A tryptophan on one of the target's strands, in contact with a proline in the binder's loop, is the landmark of this site on the ribosomal protein S18 acetylase RimI from Eubacteriales. The site also includes helical arginines and an acidic stretch running from a strand into a loop.

Target sequence: MDKEQMIIRRAMQNDARQIAEIIVEDWKNAYRGIIDDDFLDSMSVEERYQRELQRYQIYKVAAVNEKIMGLTWNEIDDNDDSDCEIIALYVKYEERKSGIGRGLFLDSVEEFKSQGKKRMIIWCLKENYEARKFYEKMGGLEYKYGTHKWGDRDYDMVSYIYNLNEL

Starting design, an 89-residue minibinder: MNELVEPALVRILAARGYAVYRNTFKVRPAPGGKRSARLSFVAYELKGWPDVTWRAVEVESDDPSISDAELAARALARLEAEFALEDAQ

Predicted starting complex, target first:
């Protein structure tokens, strides 16, 4: 049996390059055909890495030894709609469909539940049908809509709401 | 309520090249008969990376009769002060 295990832990500074690689690759691959090609093609792993060196602490990572397979960014914010949110969930592109996304999602849910949270929201692009299917599979109910402007284009957003006591 | 902060928040962030995507302003009682308020927002760069940034500031007052509007003004002032400190580095 394989002795390697995936663990989910807080990101460390040494993870910053792999985090940047995952984010850039996920955007370039998952959003192809949704977000403008020129914008996607302009994304640089090195530029993103410099940004992540300053902000890696916001993430949890799914790791196998030193290899980062995915990451989440979770926040607590009590408002009329929800009291917690998964701001971002990224899985290494070639590792999609391998259960890493489910593992990260469930870890975030358990963390929020341990903090006494009840109602979680997640936002994604309305045209990201793969993400929407995943969030629906995880028990999300389609909730609110919004718009996110990049450059001179508007991109439609959709949210999914989760009652954490029912998961 | 979000309307107490949103016009000023939009101006502050637009001057820095950001658009406000979402914001929340919430006032609550605090220990010792105080009142506190939290301003949080999600913003994105108008000409930068398409991901978001998240930020929150909190303020507190010993005056139990302080208005929501005054707490909103203090939260906005704190945000600007934090930006000024960051800019000085």
């Amino acid at each position: 049996m394989d002795k390697e295990q995936m663990i989910i832990r807080r990101a460390m500074q040494n993870d910053a390059r792999q985090i940047a690689e995952i984010i850039v690759e996920d955007w370039k691959n998952a959003y192809r055909g949704i977000i403008d090609d020129d914008f996607l093609d302009s994304m640089s792993v090195e530029e993103r890495y410099q940004r992540e060196l300053q902000r890696y602490q916001i993430y949890k990572v799914a790791a196998v030894n030193e290899k980062i397979m995915g990451l989440t960014w979770n926040e607590i914010d009590d408002n009329d709609d929800s009291d917690c949110e998964i701001i971002a969930l990224y899985v290494k592109y070639e590792e999609r469909k391998s259960g890493i996304g489910r593992g990260l999602f469930l870890d975030s849910v358990e963390e929020f539940k341990s903090q006494g949270k009840k109602r979680m929201i997640i936002w994604c692009l309305k045209e990201n049908y793969e993400a929407r299917k995943f969030y629906e599979k995880m028990g999300g109910l389609e909730y609110k809509y919004g718009t996110h402007k990049w450059g001179d284009r508007d991109y439609d957003m959709v949210s999914y709401i989760y009652n954490l006591n029912e998961l | 309520m979000n309307e107490l902060v949103e016009p000023a928040l939009v101006r502050i962030l637009a001057a820095r090249g950001y658009a406000v995507y979402r914001n929340t302003f919430k006032v609550r009682p605090a220990p010792g008969g105080k009142r506190s308020a939290r301003l949080s927002f999600v913003a994105y760069e108008l000409k930068g990376w398409p991901d978001v940034t998240w930020r929150a500031v909190e303020v507190e007052s010993d005056d139990p009769s302080i208005s929501d509007a005054e707490l909103a003004a203090r939260a906005l002032a704190r945000l600007e002060a934090e930006f000024a400190l960051e800019d000085a580095q």

All complexes described here are computer models, and every binding outcome is predicted from them rather than measured.

## Round 1: Pro50 to Ile

The binder's loop residue Pro50 rests against target Trp27, Phe39, Met43 and Trp150, and its backbone hydrogen-bonds to Trp150. Isoleucine is predicted to weaken binding, so the starting design remains the parent. The variant cannot be placed reliably, perhaps because the loop depends on proline's compact ring.

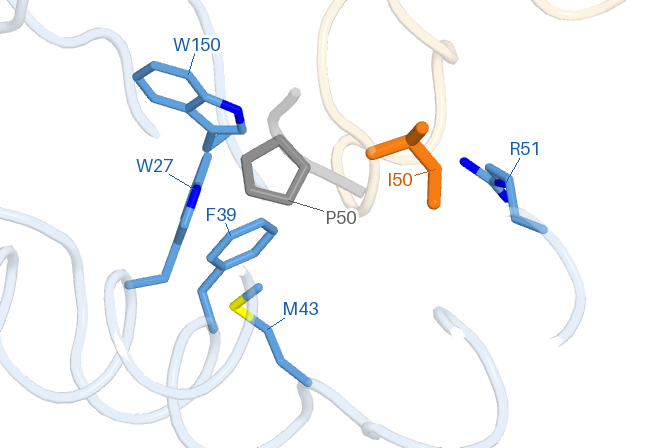
Pro50 to Ile, with the old side chain gray, the new one orange, and target Trp27, Phe39, Met43 and Trp150 blue. Each close-up shows one of several predicted models, with close polar atoms joined by dashes; only those that persist from model to model count as bonds in the text.

## Round 2: Thr24 to Asn

Thr24, on the binder's first strand, lies against target Asn79. Asparagine is predicted to strengthen binding and is carried forward. It keeps that packing and adds hydrogen bonds to Asn79 and the backbone of target Asp78, which probably explain the gain.

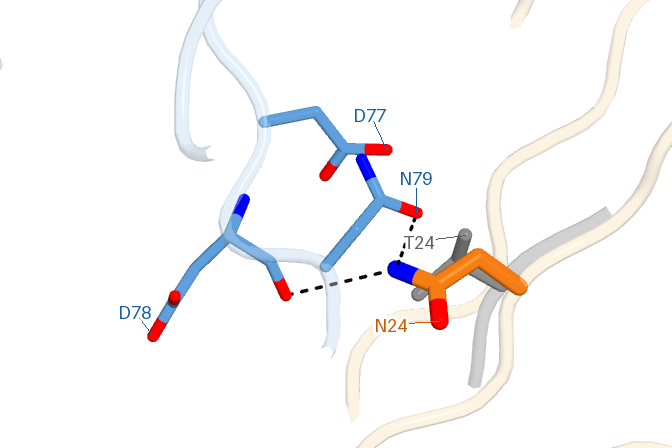
Thr24 to Asn beside target Asp77, Asp78 and Asn79.

## Round 3: Arg22 to Leu

On the same strand, Arg22 forms a salt bridge with target Glu85 and leans on Trp123. Predicted binding diminishes sharply with leucine. No dependable binding mode emerges, plausibly because a shorter, neutral side chain cannot pair with the glutamate.

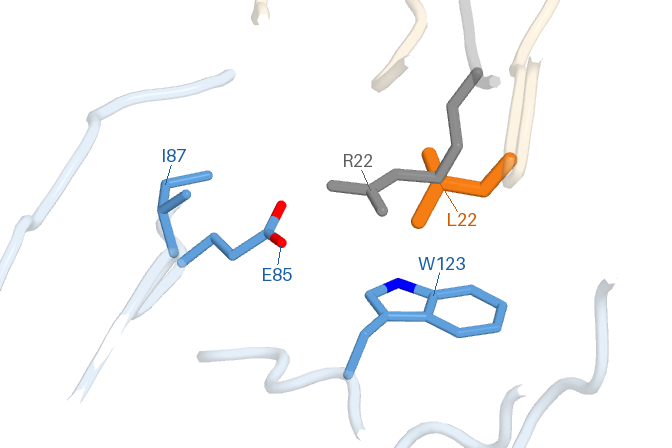
Arg22 to Leu near target Glu85, Ile87 and Trp123.

## Round 4: Trp49 to Asp

Trp49, in the binder's loop, covers target Val24, Met43, Glu47, Arg48 and Arg51. The mutation is predicted to be damaging. Aspartate pairs with Arg48 and touches Arg51, while binder Asp51 gains packing against Arg48, but these apparently cannot replace the broad indole surface.

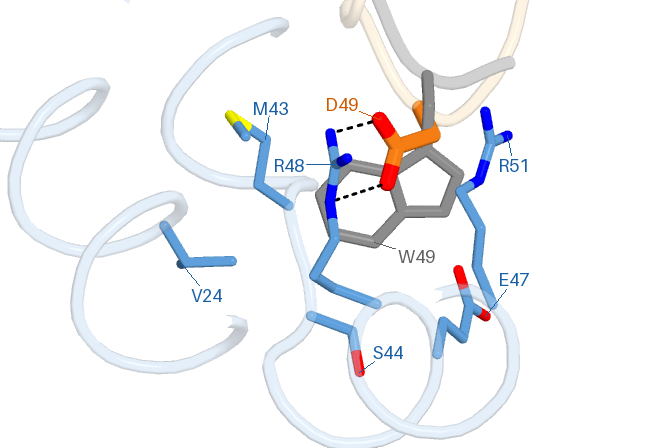
Trp49 to Asp among target Val24, Met43, Arg48 and Arg51.

## Round 5: Tyr44 to Asp

From the binder's second strand, Tyr44 contacts target His148 and Lys149 and hydrogen-bonds to the latter's backbone. Aspartate is predicted to diminish binding. It hydrogen-bonds to target His148 and Trp150, and polar contacts appear elsewhere, yet the lost aromatic packing seems to matter more.

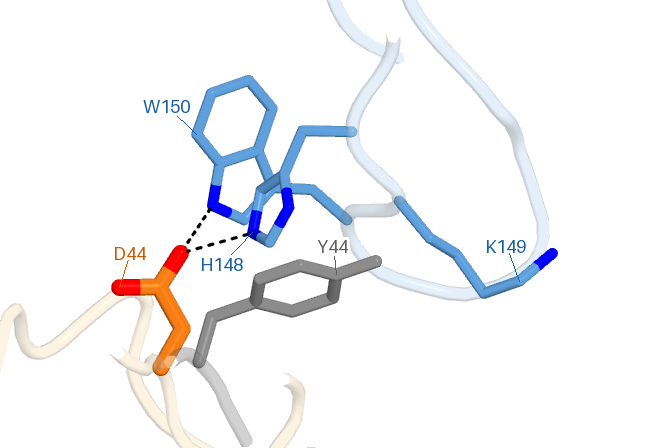
Tyr44 to Asp alongside target His148, Lys149 and Trp150.

## Round 6: Trp49 to Arg

Arginine replaces the binder tryptophan that spans the target patch around Met43, Arg48 and Arg51. Binding is predicted to weaken greatly, and the modelled placement is uncertain. Losing the ring while bringing positive charge toward the target's arginines is a likely cause.

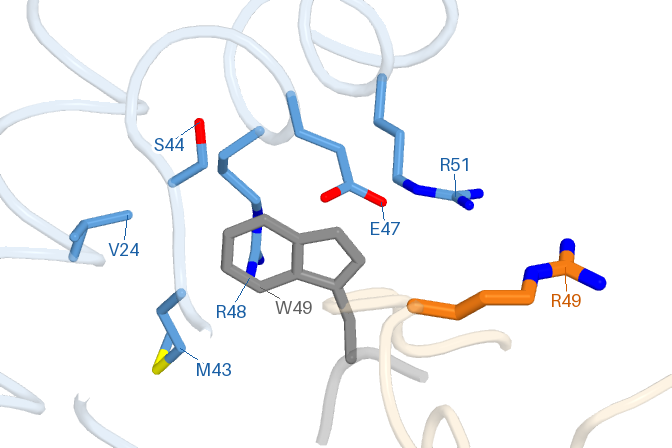
Trp49 to Arg facing target Met43, Glu47, Arg48 and Arg51.

## Round 7: Pro50 to Leu

Binder Pro50, nestled among target Trp27, Phe39, Met43 and Trp150, becomes leucine. This is predicted to be severely damaging. As with isoleucine, no convincing complex results, suggesting that hydrophobicity cannot substitute for proline's shape.

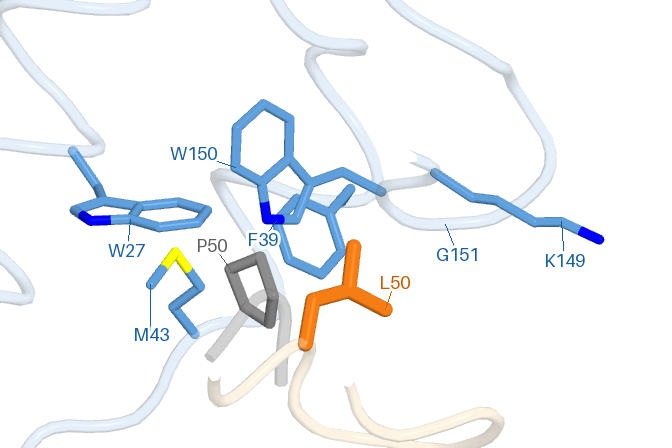
Pro50 to Leu among target Trp27, Phe39, Met43 and Trp150.

## Round 8: Asn24 to Gln

The parent's Asn24 hydrogen-bonds to target Asn79 and the Asp78 backbone. Glutamine is predicted to diminish binding drastically and leaves the binder's position in doubt. Its extra methylene may carry the amide past both partners.

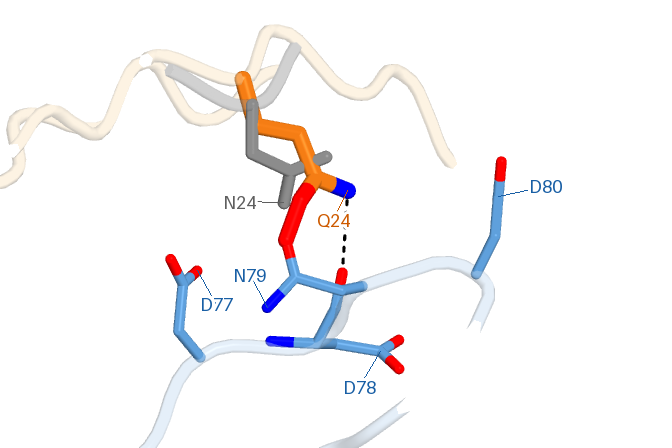
Asn24 to Gln beside target Asp78, Asn79 and Asp80.

## Round 9: Lys26 to Arg

Lys26, on the binder's first strand, touches target Asn79 and forms a salt bridge with Asp80. Arginine is predicted to be tolerated without a clear gain, so the parent keeps lysine. The new residue retains both contacts, adding packing against target Asp78 and hydrogen bonds to the Asp78 and Asn79 backbones. Positive charge, which both side chains supply, may be what counts.

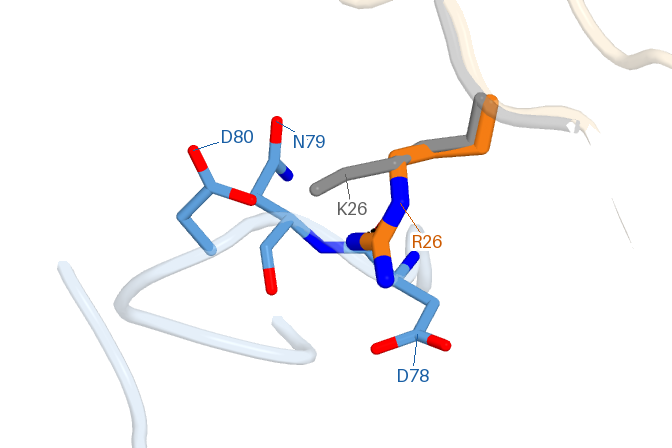
Lys26 to Arg near target Asp78, Asn79 and Asp80.

## Round 10: Asn24 to Leu

Leucine removes the binder amide that bonds to target Asp78 and Asn79. Weaker binding is predicted. Packing against Asn79 survives and binder Lys26 picks up contacts with Asp78, but position 24 loses its hydrogen bonds. Taken with threonine and glutamine, this points to a need for an amide at asparagine's reach.

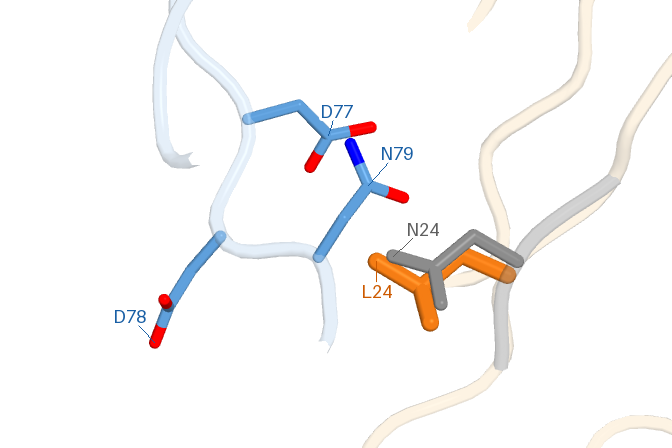
Asn24 to Leu next to target Asp77, Asp78 and Asn79.

## Round 11: Arg38 to Asp

Arg38, on the binder's second strand, makes a salt bridge with target Asp77. Reversing its charge is predicted to be highly damaging. The model offers no trustworthy arrangement, and repulsion from the target's acidic stretch is a reasonable explanation.

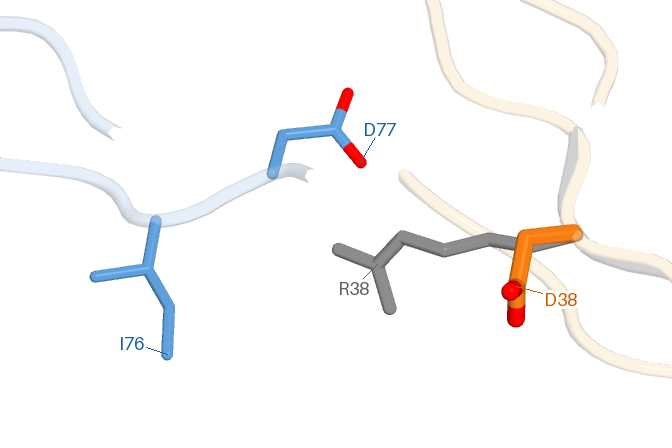
Arg38 to Asp, overlaid on the parent's pose, near target Ile76 and Asp77.

## Round 12: Thr53 to Asp

Thr53, on the binder's third strand, only grazes target Trp73. The mutation is predicted to boost binding and joins Asn24 in the parent. Aspartate forms a salt bridge with target Arg55, and binder Tyr21 gains contact with target Gly146. The benefit probably comes from giving an underused position a charge partner.

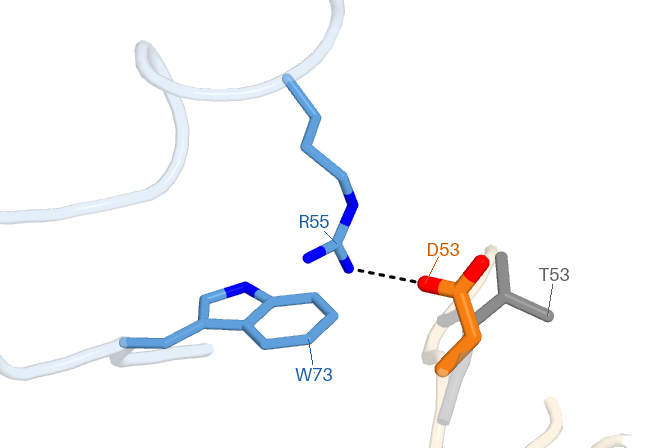
Thr53 to Asp beside target Arg55 and Trp73.

## Round 13: Asp53 to Tyr

Tyrosine takes the place of the binder aspartate paired with target Arg55. It is predicted to weaken binding substantially. The ring finds no stable contact, and binder Tyr21 loses target Gly146. Although binder Asp51 now pairs with Arg55, that interaction appears better supplied from position 53.

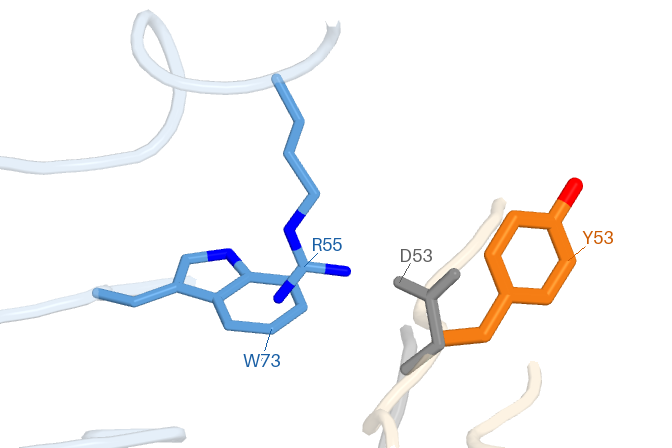
Asp53 to Tyr near target Arg55 and Trp73.

## Round 14: Pro50 to Phe

In the current parent, Pro50 touches target Trp27, Met43 and Trp150, with a backbone hydrogen bond to the last. Phenylalanine is predicted to diminish binding markedly. It keeps those neighbours and also reaches target Ile23 and Arg48, but the hydrogen bond disappears and binder Tyr21 and Trp49 lose some packing. The larger ring may unseat the loop despite the added contacts.

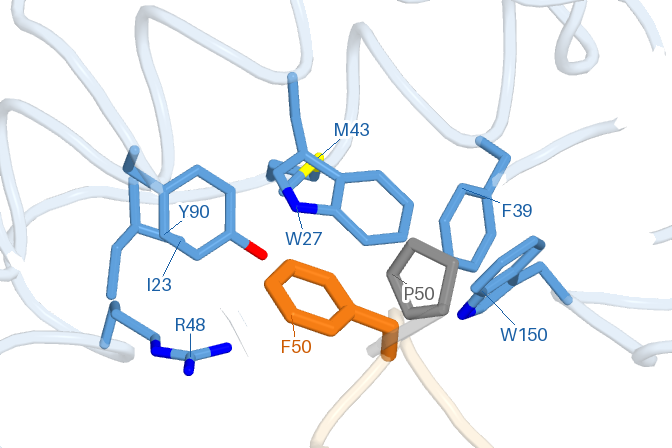
Pro50 to Phe among target Ile23, Trp27, Met43, Arg48 and Trp150.

## Round 15: Trp54 to Leu

Trp54, on the binder's third strand, lies across target Trp73, Glu75, Asp77 and Ile87. With leucine, binding is predicted to be far weaker and the complex is poorly defined. A small aliphatic group probably cannot cover this surface as a flat ring does.

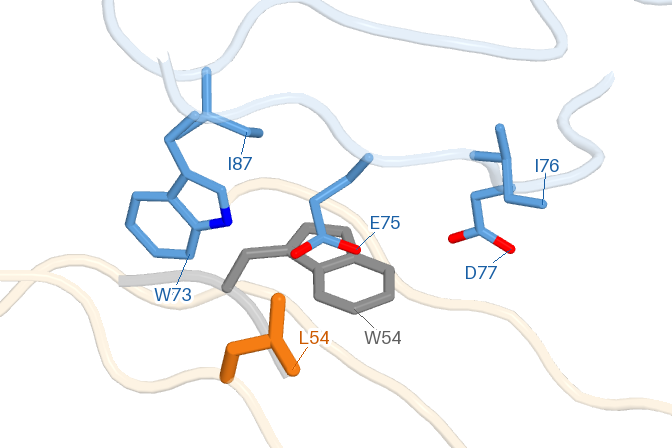
Trp54 to Leu opposite target Trp73, Glu75, Asp77 and Ile87.

## Round 16: Glu45 to Met

The binder's second strand pairs Glu45 with target Arg51. Methionine is predicted to be very damaging. It merely brushes target Arg51 and Trp150, and binder Tyr21 loses its contact with target Gly146. The missing salt bridge is the likeliest cost.

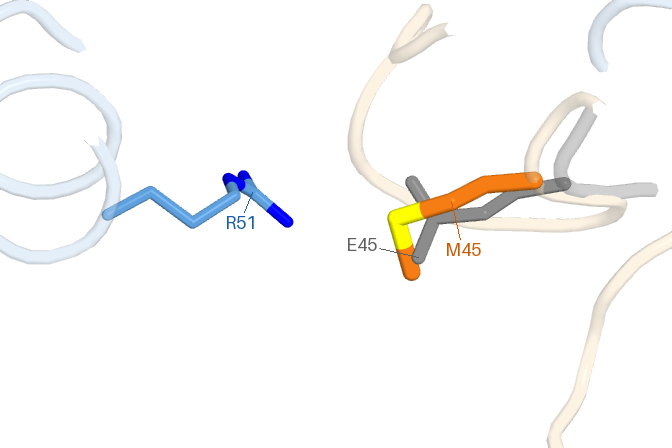
Glu45 to Met beside target Arg51.

## Round 17: Val52 to Pro

Val52, in the binder's loop, makes only marginal contact with target Trp73, Ile87 and His148. Proline is predicted to be advantageous and enters the parent. It too only skims Trp73 and Ile87, but binder Leu46 gains a backbone-to-backbone hydrogen bond with target Gly151. Meanwhile, binder Arg28 loses its salt bridge to target Asp78, and binder Tyr44 releases target Lys149. These exchanges do not clearly explain the gain; proline may stiffen the loop in a suitable shape.

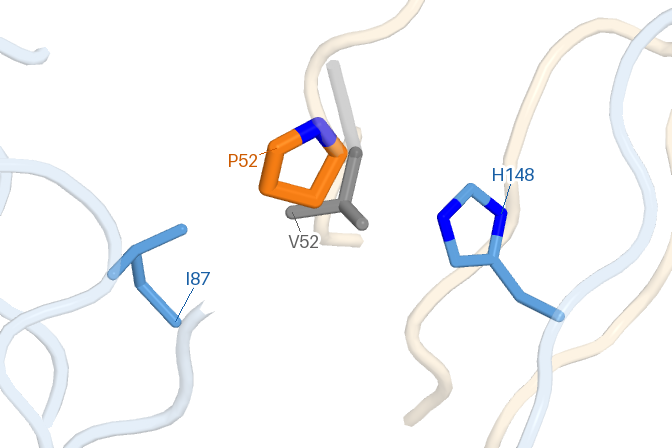
Val52 to Pro near target Ile87 and His148.

## Round 18: Trp54 to Tyr

Binder Trp54, still spread over target Trp73, Glu75, Asp77 and Ile87, becomes tyrosine. Predicted binding is essentially unchanged, and the parent retains tryptophan. Tyrosine preserves those contacts and adds a hydrogen bond to Asp77. Set against leucine, this suggests that an aromatic face is the important feature.

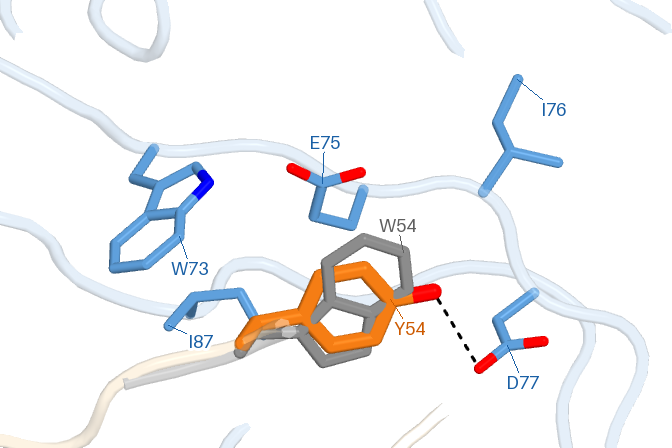
Trp54 to Tyr against target Trp73, Glu75, Asp77 and Ile87.

## The best design and what the target favors

The best design combines Thr24 to Asn, Val52 to Pro and Thr53 to Asp. It is predicted to bind far more strongly than the start, with a confidently modelled interface.

Final sequence: MNELVEPALVRILAARGYAVYRNNFKVRPAPGGKRSARLSFVAYELKGWPDPDWRAVEVESDDPSISDAELAARALARLEAEFALEDAQ

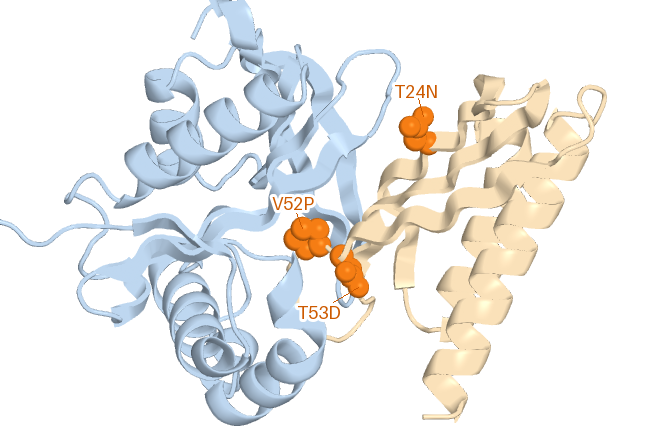
The final complex, with the target pale blue, the binder pale orange and the side chains that differ from the start as orange spheres.

The predictions favor a binder loop with tryptophan at 49 covering the patch around target Met43, proline at 50 against target Trp27 and Trp150, and another proline at 52. On the binder's strands, they favor tryptophan or tyrosine at 54 over target Trp73, and Tyr44 against target His148. Binder Tyr21 also packs broadly, though no round tests it.

Around these rings, the models prefer complementary charges. Binder Glu45, Asp51 and Asp53 meet target Arg51, Arg48 and Arg55 respectively, with Asp51 untested. Binder Arg22 and Arg38 meet target Glu85 and Asp77, while either lysine or arginine at 26 serves target Asp80. At binder position 24, asparagine suits the target loop better than threonine, glutamine or leucine.

The predictions argue against removing or reversing the tested charge pairs, trading the interface aromatics for charged or small aliphatic residues, and putting bulkier hydrophobic side chains at binder position 50. Extra contacts alone are a poor guide, since several variants gain them with no rise in predicted binding.